# Redesigning a nanobody against Prp

The target was the bacterial ribosomal processing cysteine protease Prp.

Target sequence: MIKVHLIKKDDQYISLEVVGHANYAEHGQDLVCAAVSAIVIGGFNAFNDSDIKSIELKEGYAFVEVDLNKGQEVLKVLEIQLKTLEESYPKYIKIK

Starting nanobody, numbered sequentially rather than by an antibody scheme: EVQLVESGGGLVQAGGSLRLSCVASGITFYLYVMAWYRQPPGNERDWVATIFKRRTNYADSVKGRFTVSRDNAKNTLYLQMNSLEPEDTATYYCWDFLRNIWGQGTLVTVSS

Computed backbone of the complex, before any changes:
Amino acid sequence: MIKVHLIKKDDQYISLEVVGHANYAEHGQDLVCAAVSAIVIGGFNAFNDSDIKSIELKEGYAFVEVDLNKGQEVLKVLEIQLKTLEESYPKYIKIK
Amino acid sequence: EVQLVESGGGLVQAGGSLRLSCVASGITFYLYVMAWYRQPPGNERDWVATIFKRRTNYADSVKGRFTVSRDNAKNTLYLQMNSLEPEDTATYYCWDFLRNIWGQGTLVTVSS
């Protein structure tokens, strides 16, 4: 199962953590992993470098933290895209 | 079809240096996140370094000794390894985040 942790504070997006999107062994999971990987890469590429406080990317793990009031529209799009996947594939992805 | 091909491995004395290359064929623009992993003999594959745009991250065991870089015009990822130790002996793999594909690996052997 892919786990997504999205942190907001005072209606501001702070960070996004995605875990488990490289598990291609299970039937059905591979489609959701591919979709999540594309969403993460596309979204993370959409940030201005100056918006990113910290970022970590490795197999099955993606994390970004933004500076205050930065990167808000990108994180909003990422939230919407990942929630769209969760509605369609609740067995394979969970957003907290 | 995308392929990753590592090269530059070999036998080197402890304290020495080696530069690995990973050439990506069949792809262009979307190599924004690339990484090096290594698999020591008889062990699991370990993360070594990641590059995203101009940001780099390193495993604690290689910080200050290894440098990851890339030439996007040549679709080539590099790993400069300095002050090599016998514990760095492993097969080194490059990895593409977006496509979750691995190269075939290049063997580095560090003798004491």

All structures and binding effects here came from computation, not experiment.

## Trial 1: R54S

Binder R54, in CDR2, only grazed target D49. The prediction for R54S: no change in binding.

Serine grazed D49 too, suggesting that the arginine had contributed little. The starting design remained the reference, the design to beat.

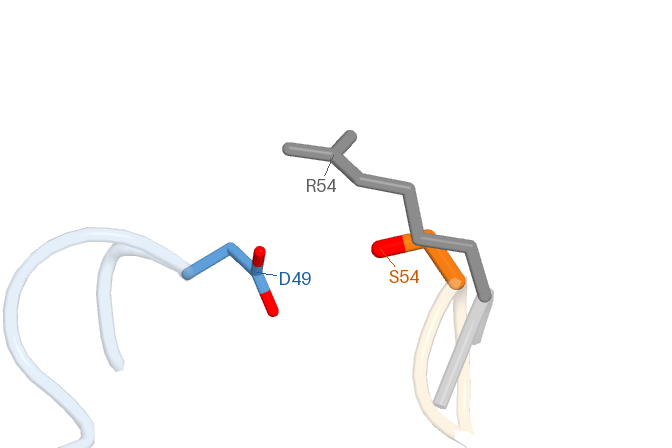
R54S beside target D49, with the old side chain gray, the new one orange and the target blue. Dashes in these pictures mark polar contacts in a single prediction; the discussion ignores those that don't recur across predictions.

## Trial 2: R55T

In CDR2, binder R55 formed a salt bridge with target D49, hydrogen-bonded to the backbone of D49 and I52, and lay against I52 and I55. With R55T, predicted binding moved downward.

Threonine kept only the I55 contact and was probably too short to span this patch. Binder F97 newly touched target K58, but the reference stood.

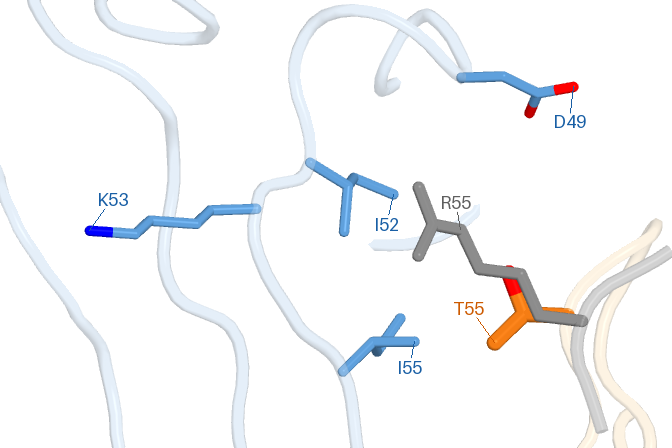
R55T with target D49, I52 and I55.

## Trial 3: Y32E/R54N/L98Y

Binder Y32 in CDR1 had no stable contact, R54 grazed target D49, and L98 in CDR3 rested on target A38 and I41. The Y32E/R54N/L98Y binder was expected to bind about as avidly as the reference.

Y98 additionally reached S37 on the same target helix, while E32 and N54 gained nothing. The broader contact brought no evident net benefit, and the replacements were dropped.

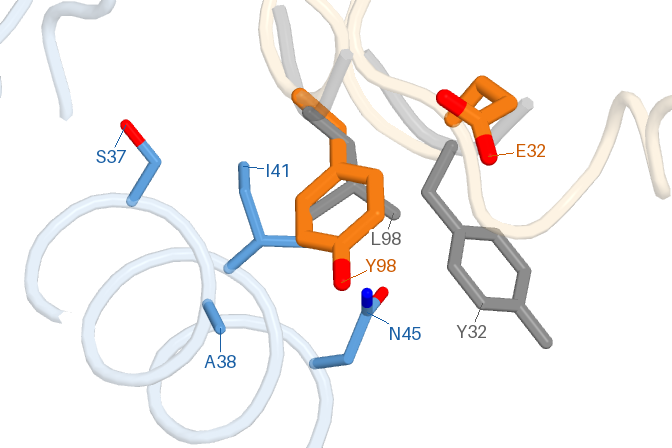
L98Y and Y32E with target S37, A38, I41 and N45.

## Trial 4: F97M

Binder F97, in CDR3, nestled against target H21, V40, I41 and L57. The F97M variant's modelled affinity was higher than the reference's, and it became the new reference.

Methionine kept only I41 and L57, and binder L98 lost target A38, so the contacts alone did not explain the gain. A flexible hydrophobic chain may have fitted more comfortably than a rigid ring.

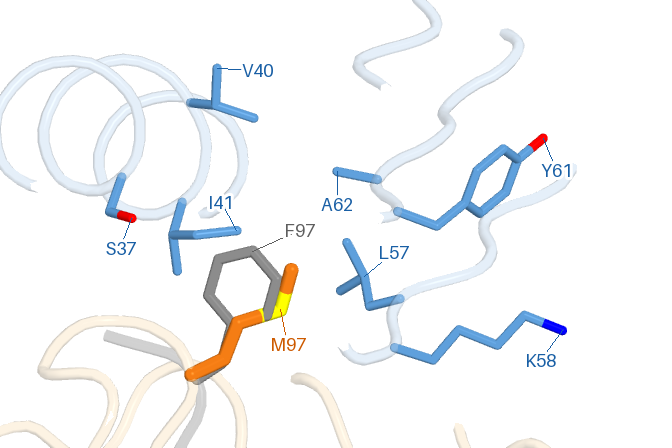
F97M with target V40, I41 and L57.

## Trial 5: Y32K/L98E

Binder Y32 now touched target N45, and binder L98 touched target S37 and I41. Y32K/L98E appeared inconsequential for predicted binding and was not kept.

K32 had no lasting contact and E98 retained only I41, while binder N100 picked up target Y24. Both replaced positions tolerated a charge, suggesting that they were peripheral.

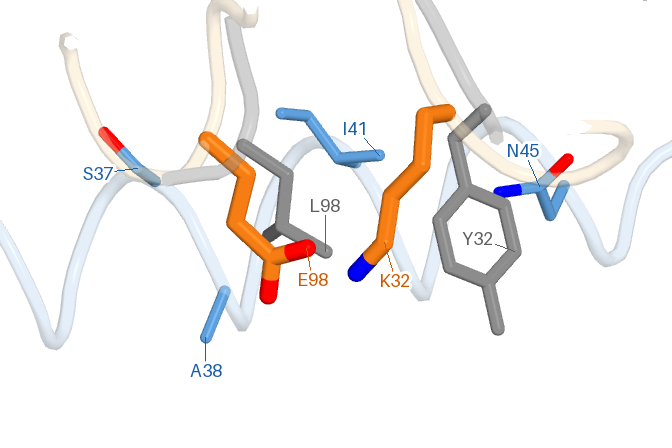
L98E and Y32K with target S37, I41 and N45.

## Trial 6: N57Q

Binder N57, in CDR2, brushed target I55. As computed, N57Q appeared to be neutral.

The longer amide hydrogen-bonded to the I55 backbone, but such a bond may merely replace one made with water. The reference was unchanged.

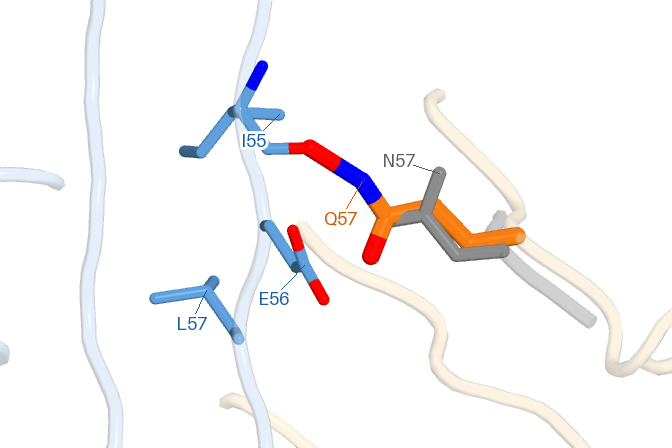
N57Q with target I55, E56 and L57.

## Trial 7: F52I/K53F

In CDR2, binder F52 lay against target F44, N45, I55 and L57. Binder K53 touched target N45 and hydrogen-bonded to the backbone of N45 and F47. The prediction for F52I/K53F: a far worse binder.

No reliable bound arrangement emerged, and the pair was discarded. Losing the aromatic ring, the lysine's hydrogen-bond donor, or both could have been responsible.

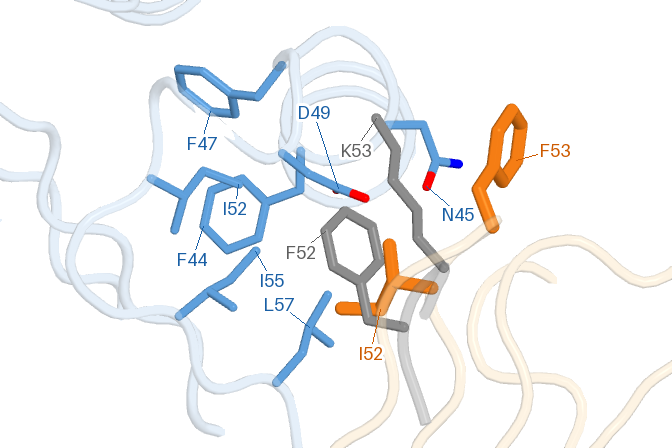
K53F and F52I with target F44, N45, F47, I55 and L57.

## Trial 8: Y32R/R54Q/M97R

Binder Y32 touched target N45, binder R54 had no stable partner, and binder M97 sat on target I41 and L57. With Y32R/R54Q/M97R, computed binding moved sharply downward, so the reference stood.

R32 lost contact and Q54 grazed target D49. R97 kept the methionine's partners and hydrogen-bonded to the backbone of target K58 and Y61. Burying its charge beside hydrophobic residues plausibly cost more than those bonds returned, although M97R was never tried alone.

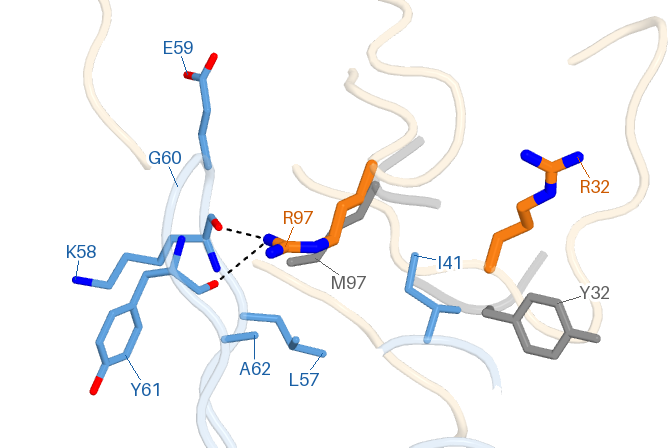
M97R and Y32R with target I41, L57, K58 and Y61.

## Trial 9: V33L/F52M/R54H

Binder V33, in CDR1, touched target I41 and L57. Binder F52 bridged the target's helix (F44, N45) and strand (I55, L57), while binder R54 was unengaged. The V33L/F52M/R54H binder was expected to bind far less avidly than the reference and was rejected.

L33 lost L57, M52 lost the helix, and binder K53 lost its backbone bonds. New contacts from binder H54 and L98 to target D49 and A38, respectively, did not compensate. The ring may have braced CDR2 against the helix, though the larger L33 could also have interfered.

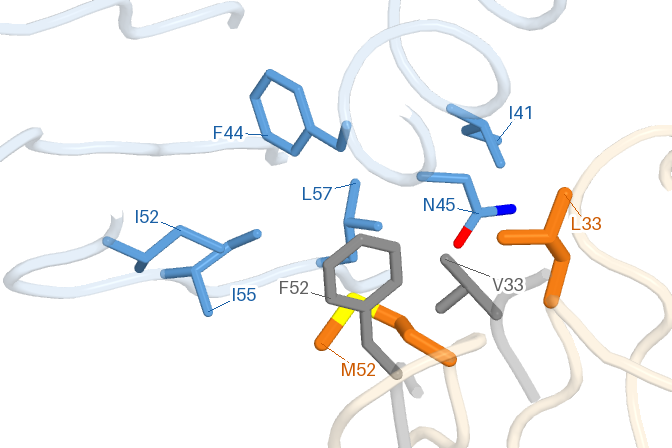
F52M and V33L with target I41, F44, N45, I55 and L57.

## Trial 10: F29I/K53R/R54S

Binder F29, in CDR1, and R54 lacked stable contacts, while K53 held the backbone of target N45 and F47. The F29I/K53R/R54S variant's modelled affinity was lower than the reference's, and it was set aside.

R53 kept the lysine's contacts and added a salt bridge to target D49, which S54 grazed. Binder framework R45 also paired with target E59. These contacts did not explain the decline.

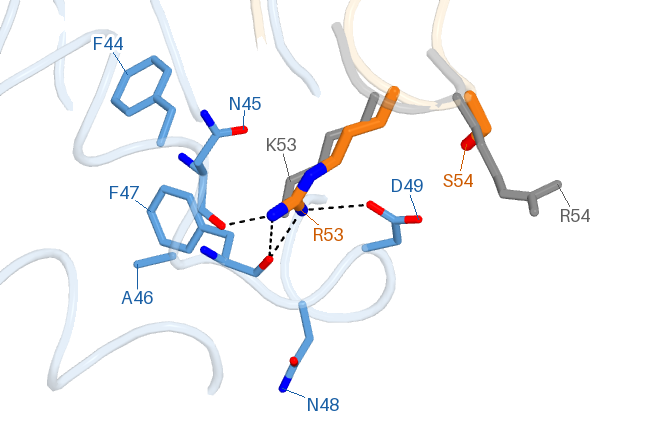
K53R and R54S with target N45, F47 and D49.

## Trial 11: R55M

In this reference, binder R55 hydrogen-bonded to the backbone of target D49 and I52 and leaned on I52. R55M appeared inconsequential for predicted binding and was not adopted.

Methionine gave up those bonds but covered target I52 and I55, and binder N57 bonded to the I55 backbone. A long nonpolar chain could apparently stand in for arginine where the short threonine could not.

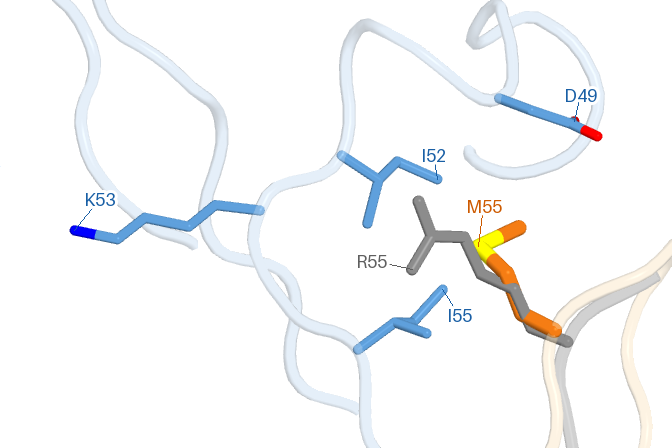
R55M with target D49, I52 and I55.

## Trial 12: R55G

This replacement removed the binder side chain that reached target D49 and I52. As computed, R55G appeared to compromise binding severely, and the reference stood.

G55 made no lasting contact, binder F52 lost target F44 and N45, and binder K53 lost its bond to N45. Binder R54 instead engaged target F47 and D49, and binder N57 touched target E56. Glycine probably both emptied the patch and loosened CDR2.

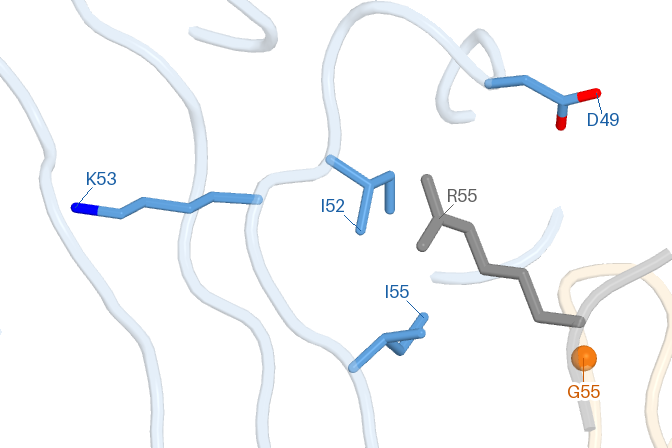
R55G with target D49, I52 and I55.

## Trial 13: Y32R/T50S/F52Y

Binder Y32 touched target N45, and binder F52 spanned helix and strand. Binder T50, in CDR2, rested on target L57 and bonded to its backbone. The prediction for Y32R/T50S/F52Y: a worse binder.

R32 lost contact, and S50 kept only the hydrogen bond. Y52 retained the ring's contacts and added hydrogen bonds to target F44 and N45, but binder K53 no longer rested on N45. The missing threonine methyl or a buried tyrosine hydroxyl may have outweighed the gains, which included contacts at binder N57 and N100. Nothing was carried forward.

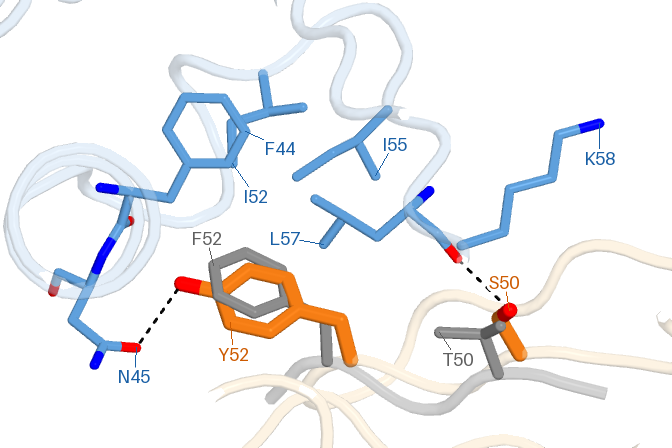
F52Y and T50S with target F44, N45, I55 and L57.

## Trial 14: K53R/R55F

Binder K53 bonded to the target backbone at N45 and F47, and binder R55 did so at D49 and I52. With K53R/R55F, predicted binding moved upward, and both joined F97M in the reference.

R53 bonded to the backbone of target F44, N45 and F47 and formed a salt bridge with D49. F55 covered target D49, I52 and I55, while binder N57 and N100 gained target I55 and Y24, respectively. The pair may have divided the polar and nonpolar work, but neither replacement was isolated.

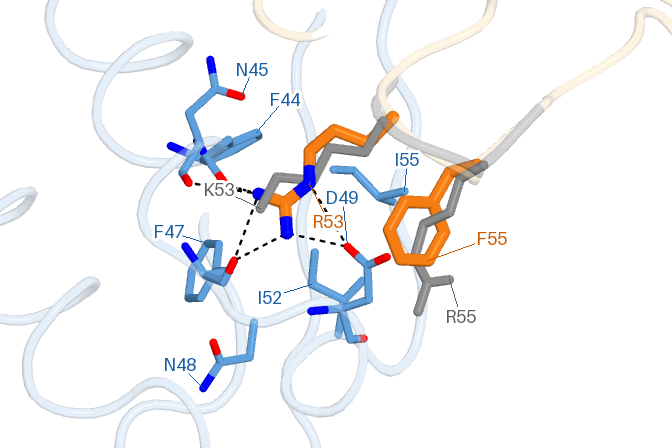
K53R and R55F with target F44, N45, F47, D49, I52 and I55.

## Trial 15: Y30R/N57Q/R99L

Binder Y30 in CDR1 and R99 in CDR3 had no stable contacts. Binder N57 touched target E56 and bonded to the I55 backbone. The Y30R/N57Q/R99L binder was expected to bind more avidly than the reference, which it replaced.

Q57 kept E56 and bonded instead to the backbone of target L57, while R30 and L99 stayed unengaged. Target N45 gained contact with binder Y32 but lost a bond to the binder's L31 backbone. Since N57Q alone had earlier appeared neutral, the benefit may have depended on the altered CDR2 or on indirect effects of R30 and L99.

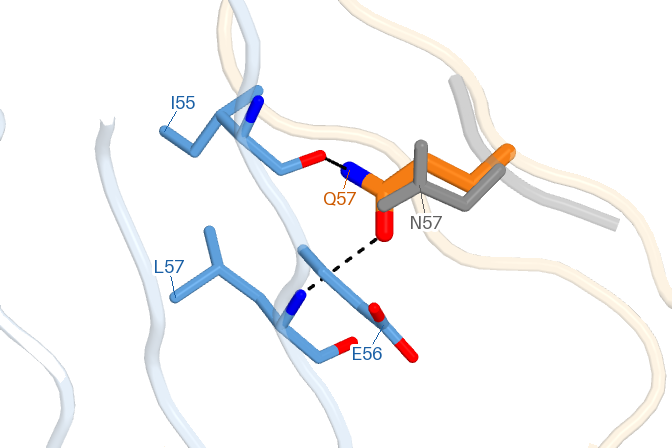
N57Q with target I55, E56 and L57.

## Trial 16: F29I

Binder F29 had no lasting contact with the target. The F29I variant's modelled affinity was about the same as the reference's.

Isoleucine made no stable contact either, suggesting a position outside the interface. The replacement was not kept.

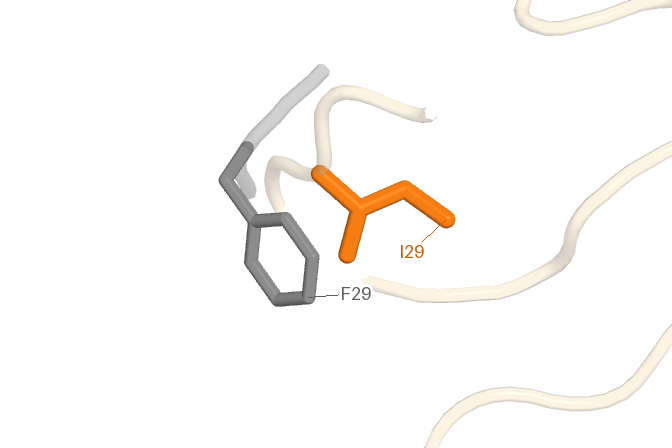
F29I, with no target residue near enough to be drawn.

## What the target favored

The best design carried Y30R/K53R/R55F/N57Q/F97M/R99L and was predicted to bind far better than the starting nanobody.

Final sequence: EVQLVESGGGLVQAGGSLRLSCVASGITFRLYVMAWYRQPPGNERDWVATIFRRFTQYADSVKGRFTVSRDNAKNTLYLQMNSLEPEDTATYYCWDMLLNIWGQGTLVTVSS

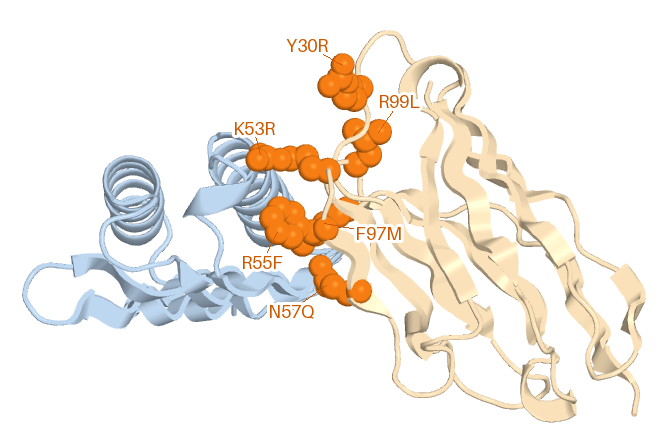
The final complex, with the target pale blue, the binder pale orange and the replaced side chains as orange spheres.

The predictions favored hydrophobic cover for target I41 and L57, supplied by binder V33 and a flexible M97, with binder F52 bridging helix and strand. In CDR2, they favored a positive hydrogen-bond donor at 53, facing the target backbone near N45, paired with a large side chain at 55 that reached target I52. Arginine with phenylalanine did best. Binder T50 and Q57 bonded to the backbone of target L57, while binder Y37, W47, W95 and W102, never varied, met target K58 or E59.

The predictions disfavored short side chains at binder position 55, and combinations that replaced F52 or put a charge at 97. Binder positions 29, 32, 54 and 98 tolerated some replacements without benefit, and extra contacts alone did not reliably improve predicted binding.